# Shaping a minibinder against a DUF2383 domain

The target is a DUF2383 domain-containing protein from Bacteroidota. Its binding site is a helical surface where aliphatic and aromatic side chains lie among charged ones.

Target sequence: MKNTEVLNDLILINNDRIEGYNKAAKDAKDESLRSLFTDMAQQSATMVNELKQEVKLGEDDADDGTTLKGKIYRTWMDIKVAFGGDSRKALLESCEFGEDAAQRAYEAALDEPALSIDVRNVIQKQQMELKHAHDKIKSMRDAAQPA

The binder is a 94-residue miniprotein with four helices.

Starting sequence: SRELERELEDILEELKEFVREHPQFAAAASYLLLQLMAEEDGPDPPSPPLIAEMRKARAEAKKLDKNDPFYRRFLDIRRRLRRVVAEIRRRRRQ

A model of the two together, with the target as the first chain:
């Protein structure tokens, strides 16, 4: 069913986001940045629960993994951090990169014409919330950029 | 499969260890990983932040001395990583 395929794609994307922000929180040097990253991970945890509810309503099984792209992304973050990529600016740049990936995934999901109206509404609501998070990270990165 | 995913994780960890011990390869490793990420997007153009990171990593990677005694080890890691990623992609299309 197209609903379940799209929902599981977004579950994987949100699991990537959870792991990415938890890693960024561990690397963050100041408490306000660490708290922000923890909140972003929690946001995706809530979204995963909502998406899993829709999969269960379709009488299907929810996926539980992460994407290949996400695994590669987190390795790239580790290399950056090891060579001075854990500054406030560098972490925000890495996170904005991940935020763009989530935006593209939600745009692709909403391009599926076979989504039921209820599933589409859930995804659109999540997209709007993620857009706000994306814009916040981008704004903070830009404010950190004046070198 | 779980065996392919374990192999991927092992090679990614090997790459991180290699770069830690041979920091002159950090940019080349970053460029490799960014290329693999861009390929996951398929025919869509890469995002502007990804393009910016790739350009930065590519420019620094060009400074790598191809006579470096560890250059062949880097190429071996790159080849094995690309092979595992290609196999994971192949199985997703089935």
């Amino acid at each position: 069913m197209k609903n379940t395929e799209v929902l599981n794609d977004l579950i994987l994307i949100n699991n990537d986001r959870i792991e990415g922000y938890n890693k960024a929180a561990k690397d963050a040097k100041d408490e306000s940045l660490r708290s922000l990253f923890t909140d972003m991970a929690q946001q995706s945890a809530t979204m995963v629960n909502e998406l899993k509810q829709e999969v269960k309503l379709g009488e299907d099984d929810a996926d539980d993994g992460t994407t290949l792209k996400g695994k590669i992304y987190r390795t790239w973050m580790d290399i950056k951090v090891a060579f001075g990529g854990d500054s406030r600016k560098a972490l925000l740049e890495s996170c904005e990169f991940g935020e763009d990936a989530a935006q593209r995934a939600y745009e692709a999901a909403l391009d599926e014409p076979a989504l039921s109206i209820d599933v589409r509404n859930v995804i659109q609501k999540q997209q709007m919330e993620l857009k706000h998070a994306h814009d916040k990270i981008k704004s903070m990165r830009d404010a950190a950029q004046p070198a | 499969s779980r065996e392919l995913e374990r192999e991927l994780e092992d090679i990614l960890e090997e790459l991180k260890e290699f770069v830690r011990e041979h920091p002159q390869f950090a940019a080349a490793a970053s460029y490799l990983l960014l290329q693999l990420m861009a390929e996951e997007d398929g025919p869509d153009p890469p995002s502007p932040p990804l393009i910016a990171e790739m350009r930065k990593a590519r420019a620094e990677a060009k400074k790598l001395d191809k006579n470096d005694p560890f250059y062949r080890r880097f190429l071996d890691i790159r080849r094995r990583l690309r092979r595992v990623v290609a196999e994971i992609r192949r199985r997703r299309r089935q």

At the start, binder helix 2 lies along target Ile72, Thr75 and Trp76, with helix 1 alongside it reaching Ile79 and Phe83. Helix 3 and the loop before it meet target Phe97, Asp100 and Arg104, while helix 4 covers target Leu68. All structures and binding outcomes here are computed predictions, not measurements.

## Trial 1: Ser30Leu and Asp44Lys

Binder Ser30, in helix 2, only grazes target Trp76 and Ile79, and Asp44 in the binder's loop has no steady partner. Ser30Leu with Asp44Lys is expected to raise affinity for the target, and both are carried forward.

The new leucine rests against target Trp76, Ile79 and Lys80, while the lysine just brushes Arg104 and Ala108. Filling a hydrophobic gap at position 30 is the likeliest explanation, though the two edits are not separated.

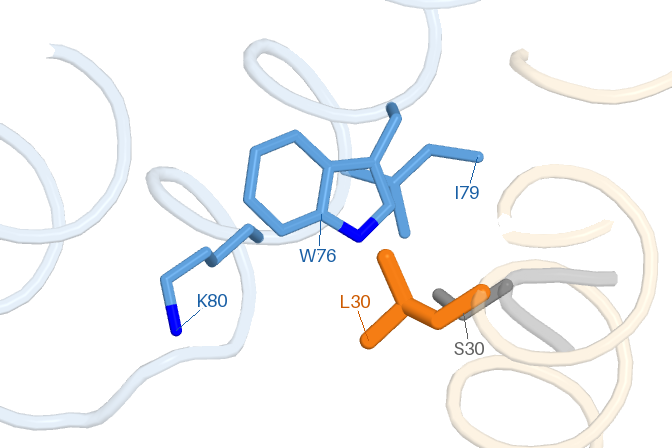
Ser30Leu beside target Trp76, Ile79 and Lys80, with the old side chain gray, the new one orange and target residues blue. Throughout, dashed lines are the polar contacts of just the one model drawn; some don't hold up in repeat predictions, and the text doesn't count them.

## Trial 2: Leu12Gly, Leu34Pro and Glu53Ser

Binder Leu12 touches target Thr75, and binder Leu34 touches Trp76 and Phe97. Binder Glu53 leans on target Trp76 and pairs with Lys80, close to the like-charged Glu93. Against the target, these edits make for a worse predicted binder than the best design so far.

The glycine and serine hardly reach the target, and the proline keeps only Trp76. Glycine and proline both tend to destabilize helices, which probably compounds the lost packing.

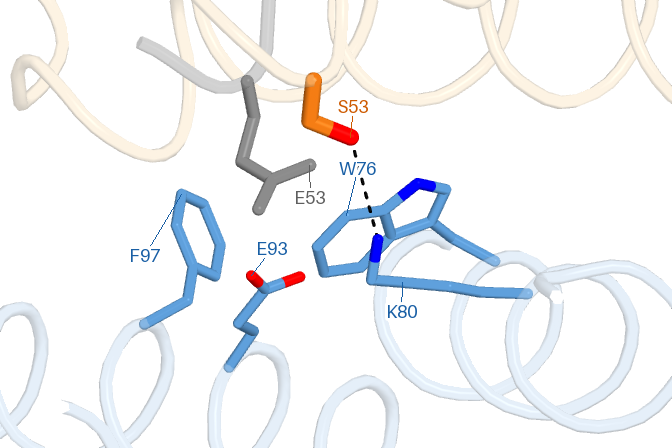
Glu53Ser with target Trp76, Lys80, Glu93 and Phe97.

## Trial 3: Leu30Ile, Leu34Val and Asp41Ser

The two binder leucines together cover target Trp76, Ile79, Lys80 and Phe97, and binder Asp41 forms a salt bridge with target Lys69. Following these edits, the modeled complex is less stable.

The isoleucine retains only target Ile79, the valine only Trp76, and the salt bridge disappears. Helix 2 seems to lose its grip in several places, so no single edit can be blamed.

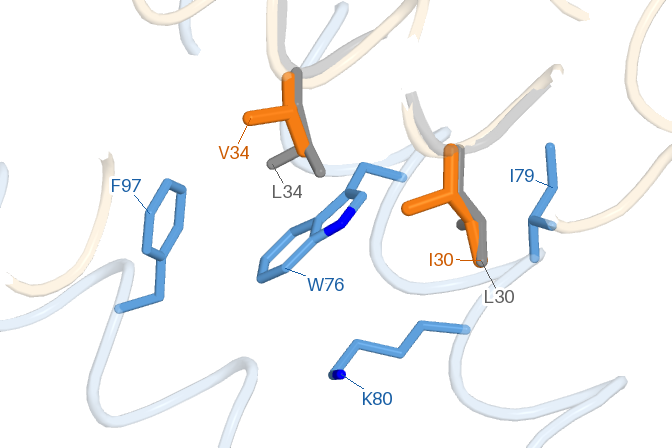
Leu30Ile and Leu34Val with target Trp76, Ile79, Lys80 and Phe97.

## Trial 4: Leu33Ile, Leu50Gly and Ile88Tyr

Binder Leu33 sits among target Ile72, Thr75 and Trp76, while binder Leu50 and Ile88 meet target Phe97 and Leu68, respectively. According to the prediction, this variant binds far worse than the best design so far.

The binder cannot be placed reliably on the target, so there are no new contacts to interpret. Disturbing hydrophobic positions on three helices at once may spoil the overall fit.

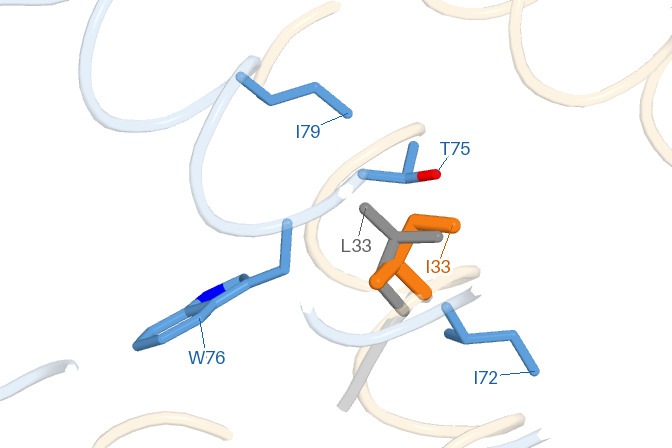
Leu33Ile with target Ile72, Thr75, Trp76 and Ile79.

## Trial 5: Leu34Phe and Val85Thr

Binder Leu34 spans target Trp76 and Phe97, and Val85 in binder helix 4 touches target Leu68. With Leu34Phe and Val85Thr installed, the binder is predicted to be inferior.

Despite its size, the phenylalanine only skims target Trp76 and loses Phe97. The threonine still meets target Leu68. An ill-fitting ring or a hydroxyl in a greasy contact could each account for the drop.

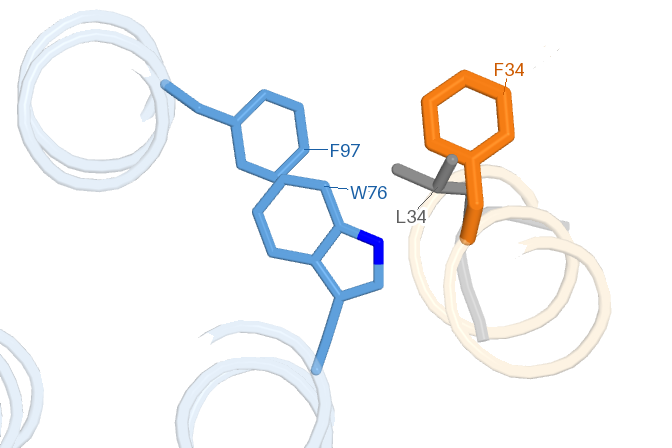
Leu34Phe with target Trp76 and Phe97.

## Trial 6: Ala52Glu

Ala52, in binder helix 3, has no lasting contact with the target. Ala52Glu is expected to leave affinity about where it was, and is not kept. The glutamate finds no partner either, which presumably explains why its charge matters so little.

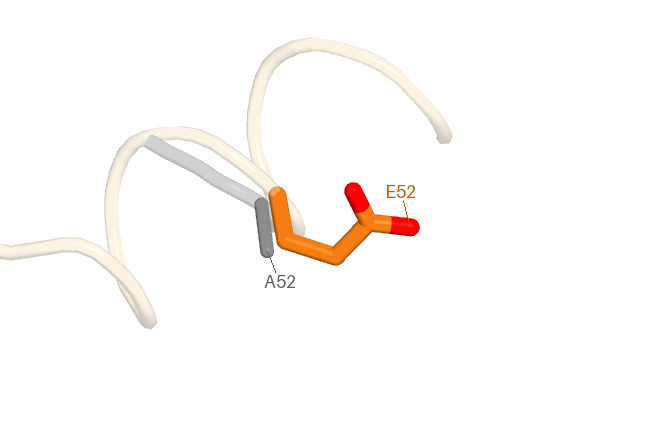
Ala52Glu, with no target residue near enough to draw.

## Trial 7: Glu17Gln

Glu17, in binder helix 1, also lies outside the interface. Against the target, Glu17Gln makes for an essentially unchanged binder in the prediction, and the best design so far stands. The glutamine stays clear of the target too, so the charge here appears dispensable.

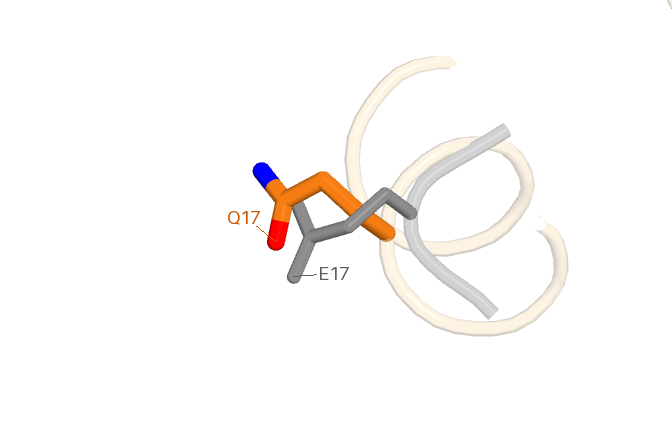
Glu17Gln, with no target residue close enough to show.

## Trial 8: Leu33Ile

This time binder Leu33, nestled against target Ile72, Thr75 and Trp76, changes alone. Following Leu33Ile, the complex is predicted to be far less stable.

Isoleucine touches the same residues, but binder Val19, Leu30 and Met37 lose their respective contacts with target Ile79, Trp76 and Lys69. My reading is that branching next to the backbone changes how the helices seat. This edit alone could account for much of the loss in trial 4.

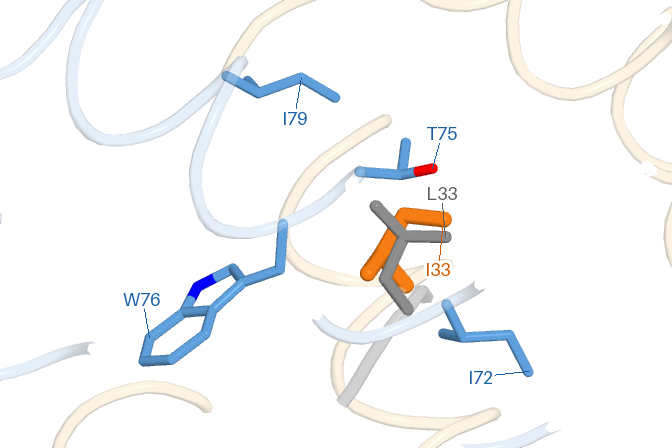
Leu33Ile among target Ile72, Thr75, Trp76 and Ile79.

## Trial 9: Lys44Tyr and Pro46Glu

In the binder's loop, Lys44 brushes target Arg104 and Ala108, while Pro46 makes no steady contact. According to the prediction, the Lys44Tyr and Pro46Glu variant binds worse than the best design so far.

The tyrosine hydrogen-bonds to target Asp16, makes a backbone hydrogen bond with Lys69, and lies against Lys69, Gly70, Phe97 and Ala101. The glutamate scarcely reaches target Arg104. Meanwhile binder Asp41 loses its salt bridge to target Lys69, and binder Ser47 slips off Arg104. Rearranging the loop may cost more than the new contacts repay.

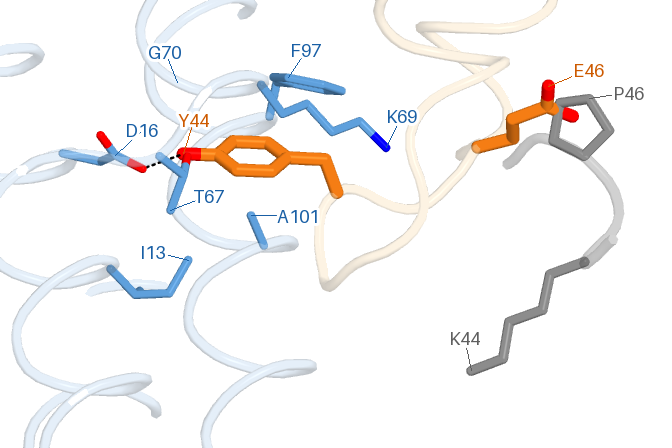
Lys44Tyr and Pro46Glu, with the old binder laid onto the new pose, near target Asp16, Lys69, Gly70, Phe97 and Ala101.

## Trial 10: Ala26Met and Glu40Asp

Toward opposite ends of binder helix 2, Ala26 touches target Phe83 and Glu40 lies against target Leu68 and Lys69. With both edits installed, the binder is expected to be weaker.

The methionine keeps target Phe83, but binder Pro23 loses that ring as Arg20 gains it. The aspartate, one methylene shorter than glutamate, only grazes target Lys69. Since the charge is unchanged, lost reach is a plausible contributor.

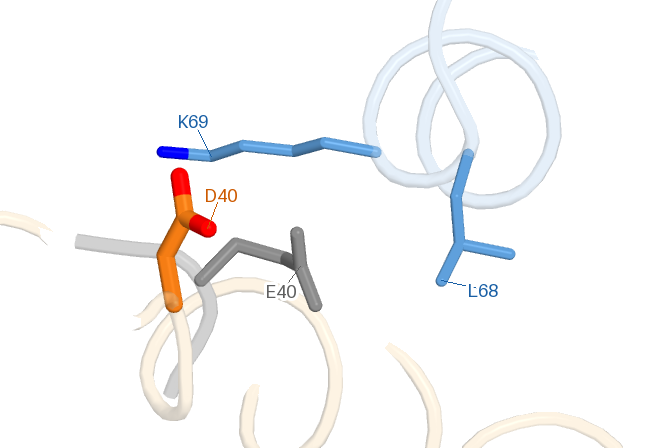
Glu40Asp with target Leu68 and Lys69.

## Trial 11: Val19Ala, Pro49Ala and Glu53Ala

Binder Val19 touches target Ile79 and Phe83, and binder Pro49 touches Asp100. Binder Glu53 contacts target Trp76 and bridges to Lys80, but sits near Glu93. The three alanines are expected to raise affinity, and all are carried forward.

Binder Ala19 keeps target Ile79, while binder Ala49 settles on target Phe97 and Ala53 just reaches the same ring. The acid near target Glu93 is gone, and binder Lys56 no longer sits close to target Lys80. Relief of these repulsions may outweigh the lost salt bridge, although the credit belongs to the set.

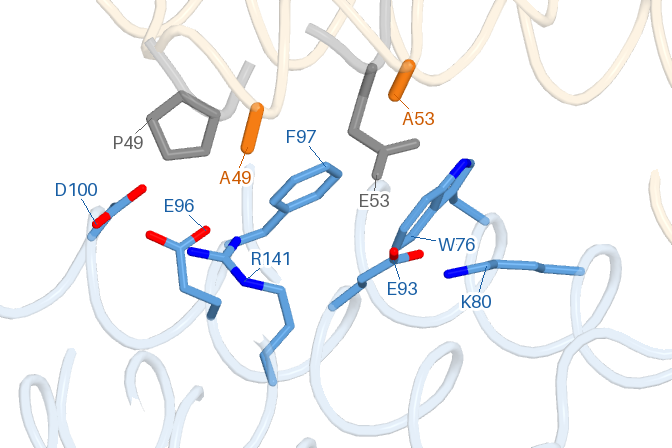
Glu53Ala and Pro49Ala with target Trp76, Lys80, Glu93, Phe97 and Asp100.

## Trial 12: Ser47Pro

Ser47, in the binder's loop, now makes only glancing contact with target Asp100 and Arg104. Against the target, Ser47Pro makes for a better predicted binder, and it joins the best design so far.

The proline ring sits against both residues. It probably supplies a compact packing surface while stiffening the loop in a suitable shape.

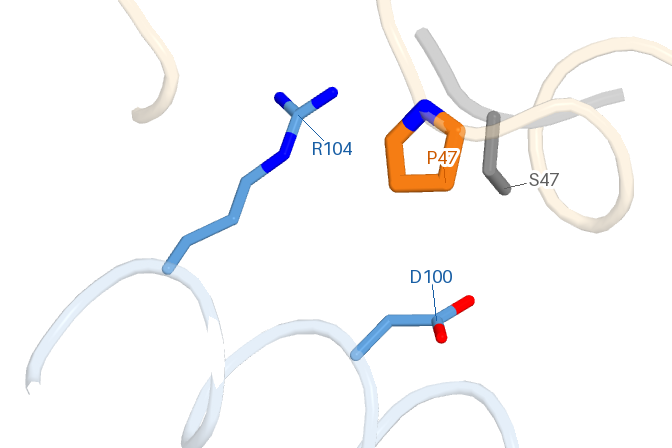
Ser47Pro with target Asp100 and Arg104.

## Trial 13: Leu33Val and Ile88Phe

Binder Leu33 contacts target Ile72, Thr75 and Trp76, and binder Ile88 covers target Leu68. Following Leu33Val and Ile88Phe, the computed complex is far less stable.

The phenylalanine keeps target Leu68, but the valine gives up Thr75. Binder positions 19, 30 and 37 lose the same contacts as in trial 8. That echo points to β-branching at position 33, without clearing Ile88Phe.

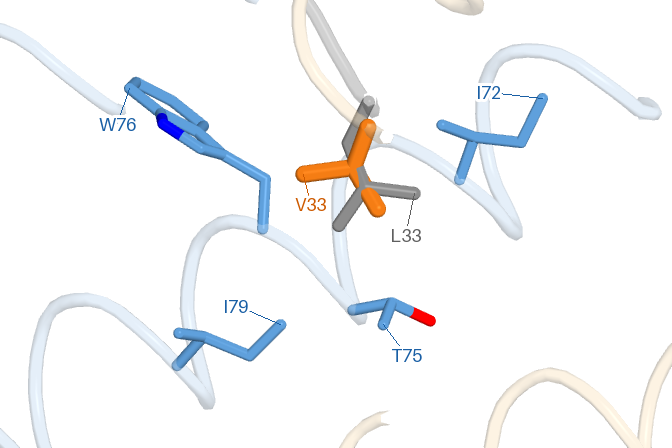
Leu33Val with target Ile72, Thr75, Trp76 and Ile79.

## Trial 14: Pro47Phe

Binder Pro47 rests on target Asp100 and Arg104. According to the prediction, the Pro47Phe variant binds far worse than the best design so far.

The phenylalanine keeps both partners and adds target Phe97, so the contacts do not explain the result. Proline outperforms both serine and phenylalanine here, which suggests that its backbone constraint is what counts.

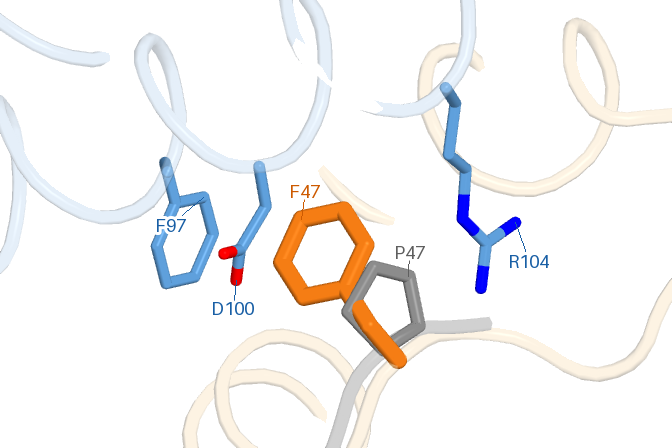
Pro47Phe with target Phe97, Asp100 and Arg104.

## Trial 15: Leu12Ser, Leu30Phe and Leu34Val

Binder Leu12 lies against target Lys71 and Thr75. Binder Leu30 and Leu34 share target Trp76, the former also reaching Ile79 and Lys80, the latter Phe97. With these edits installed, the binder is predicted to be far inferior.

The serine keeps only target Thr75, the phenylalanine loses Trp76, and the valine is left just brushing that tryptophan. Uncovering its large ring is a likely cause, though the edits are not tested apart.

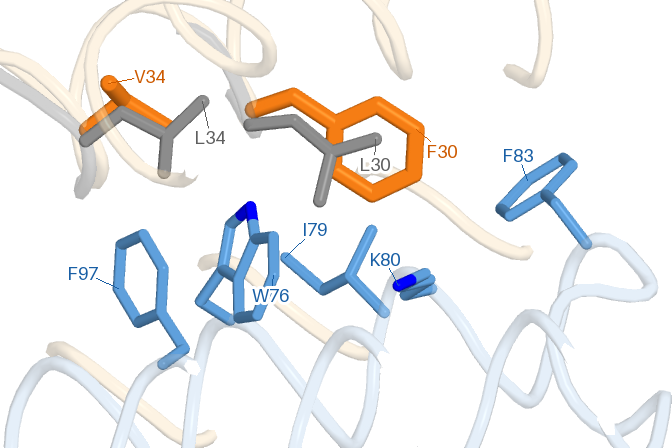
Leu30Phe and Leu34Val with target Trp76, Ile79, Lys80, Phe83 and Phe97.

## Trial 16: Glu40Leu and Lys44Ser

Binder Glu40 runs along target Leu68 and Lys69, and binder Lys44 lightly touches target Arg104. Glu40Leu with Lys44Ser is expected to lower affinity.

The leucine preserves both contacts, while the serine has no steady partner. Binder Pro45 loses its backbone hydrogen bond to target Arg104, and binder Pro47 comes off Asp100. The cost may lie in a shifted loop, or in removing an acid beside target Lys69.

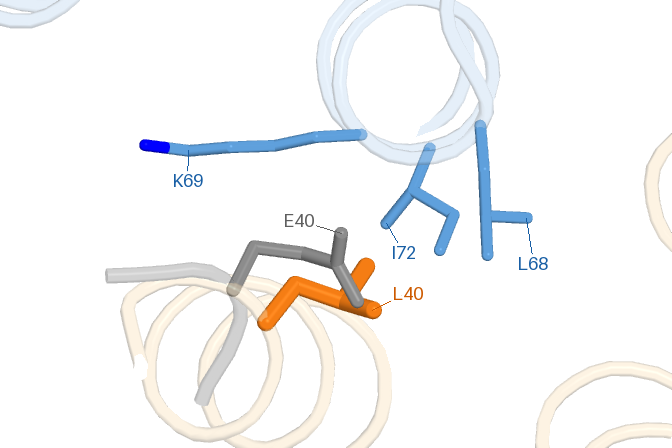
Glu40Leu with target Leu68, Lys69 and Ile72.

## Trial 17: Ala19Leu, Ala49Gln and Arg89Phe

Binder Ala19 and Ala49 touch target Ile79 and Phe97, respectively, and binder Arg89 skims target Leu68. Against the target, these edits make for a much worse predicted binder.

Each new side chain gains something: the leucine reaches target Phe83, the glutamine hydrogen-bonds to Glu96, and the phenylalanine settles on Leu68. However, binder Asp41 loses a salt bridge to target Arg104, and binder Pro47 and Ala53 come away from Asp100 and Phe97. The added bulk may prop the surfaces apart.

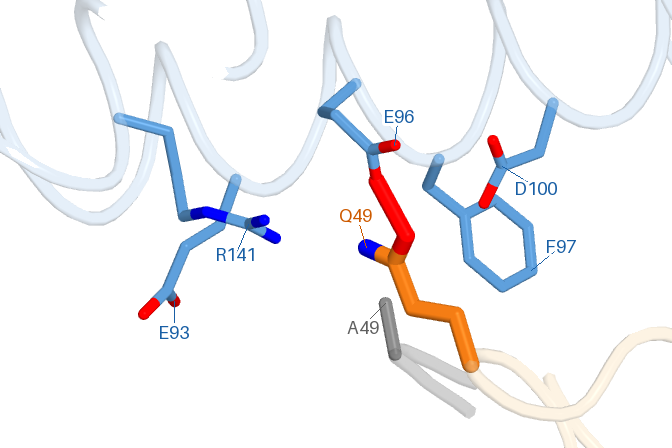
Ala49Gln with target Glu93, Glu96, Phe97 and Asp100.

## Trial 18: Leu30Asn

Binder Leu30 covers target Trp76, Ile79 and Lys80. Following Leu30Asn, the modeled complex is less stable.

The asparagine still meets target Trp76 and Ile79 but loses Lys80. It resembles leucine in shape, so the likely penalty comes from placing a polar amide against a nonpolar patch.

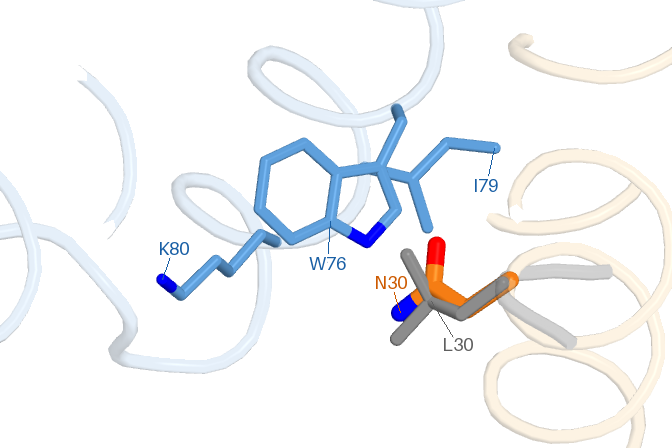
Leu30Asn with target Trp76, Ile79 and Lys80.

## The final design

The best design overall comes from trial 12 and carries Val19Ala, Ser30Leu, Asp44Lys, Ser47Pro, Pro49Ala and Glu53Ala. It is predicted to bind far better than the start, and its interface is modeled with confidence.

Final sequence: SRELERELEDILEELKEFAREHPQFAAAALYLLLQLMAEEDGPKPPPPALIAAMRKARAEAKKLDKNDPFYRRFLDIRRRLRRVVAEIRRRRRQ

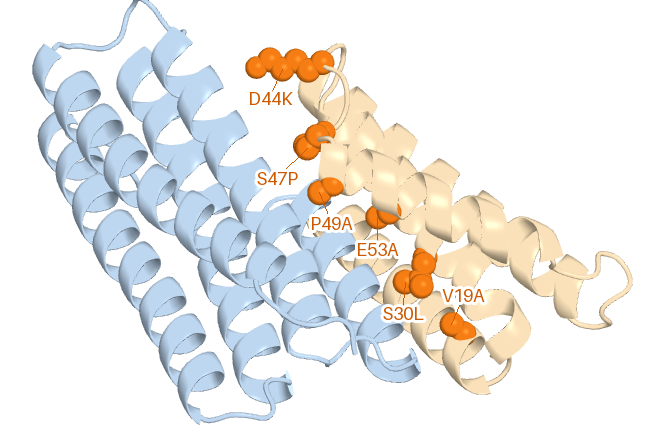
The whole final complex, with the target pale blue, the binder pale orange and side chains that differ from the start as orange spheres.

## What this target wants from a binder

The predictions favor a row of leucines at binder positions 30, 33 and 34 around target Trp76. The evidence is clearest at 33, where even isoleucine is very costly, and at 30, where asparagine falls short. Binder Leu36 and Met37 extend this surface over target Ile72, and binder Leu8, Val85 and Ile88 cover target Leu68, though none of these is tested alone.

Around that core, the favored design has binder Leu12 on target Thr75, binder Pro23 and Ala26 on target Phe83, and binder Glu40 along target Lys69. Salt bridges join binder Lys16 to target Asp78, and binder Asp41 to target Lys69 and Arg104. The predictions also favor proline at binder position 47 and, as a group, alanines at 19, 49 and 53, the last two facing target Phe97.

They argue against β-branching at 33, a polar residue at 30 and an aromatic ring at 47. Less directly, they discourage helix breakers in the contact helices, an acid near target Glu93, and bulk in place of the interface alanines. Extra contacts appear to help only when the rest of the binder stays seated.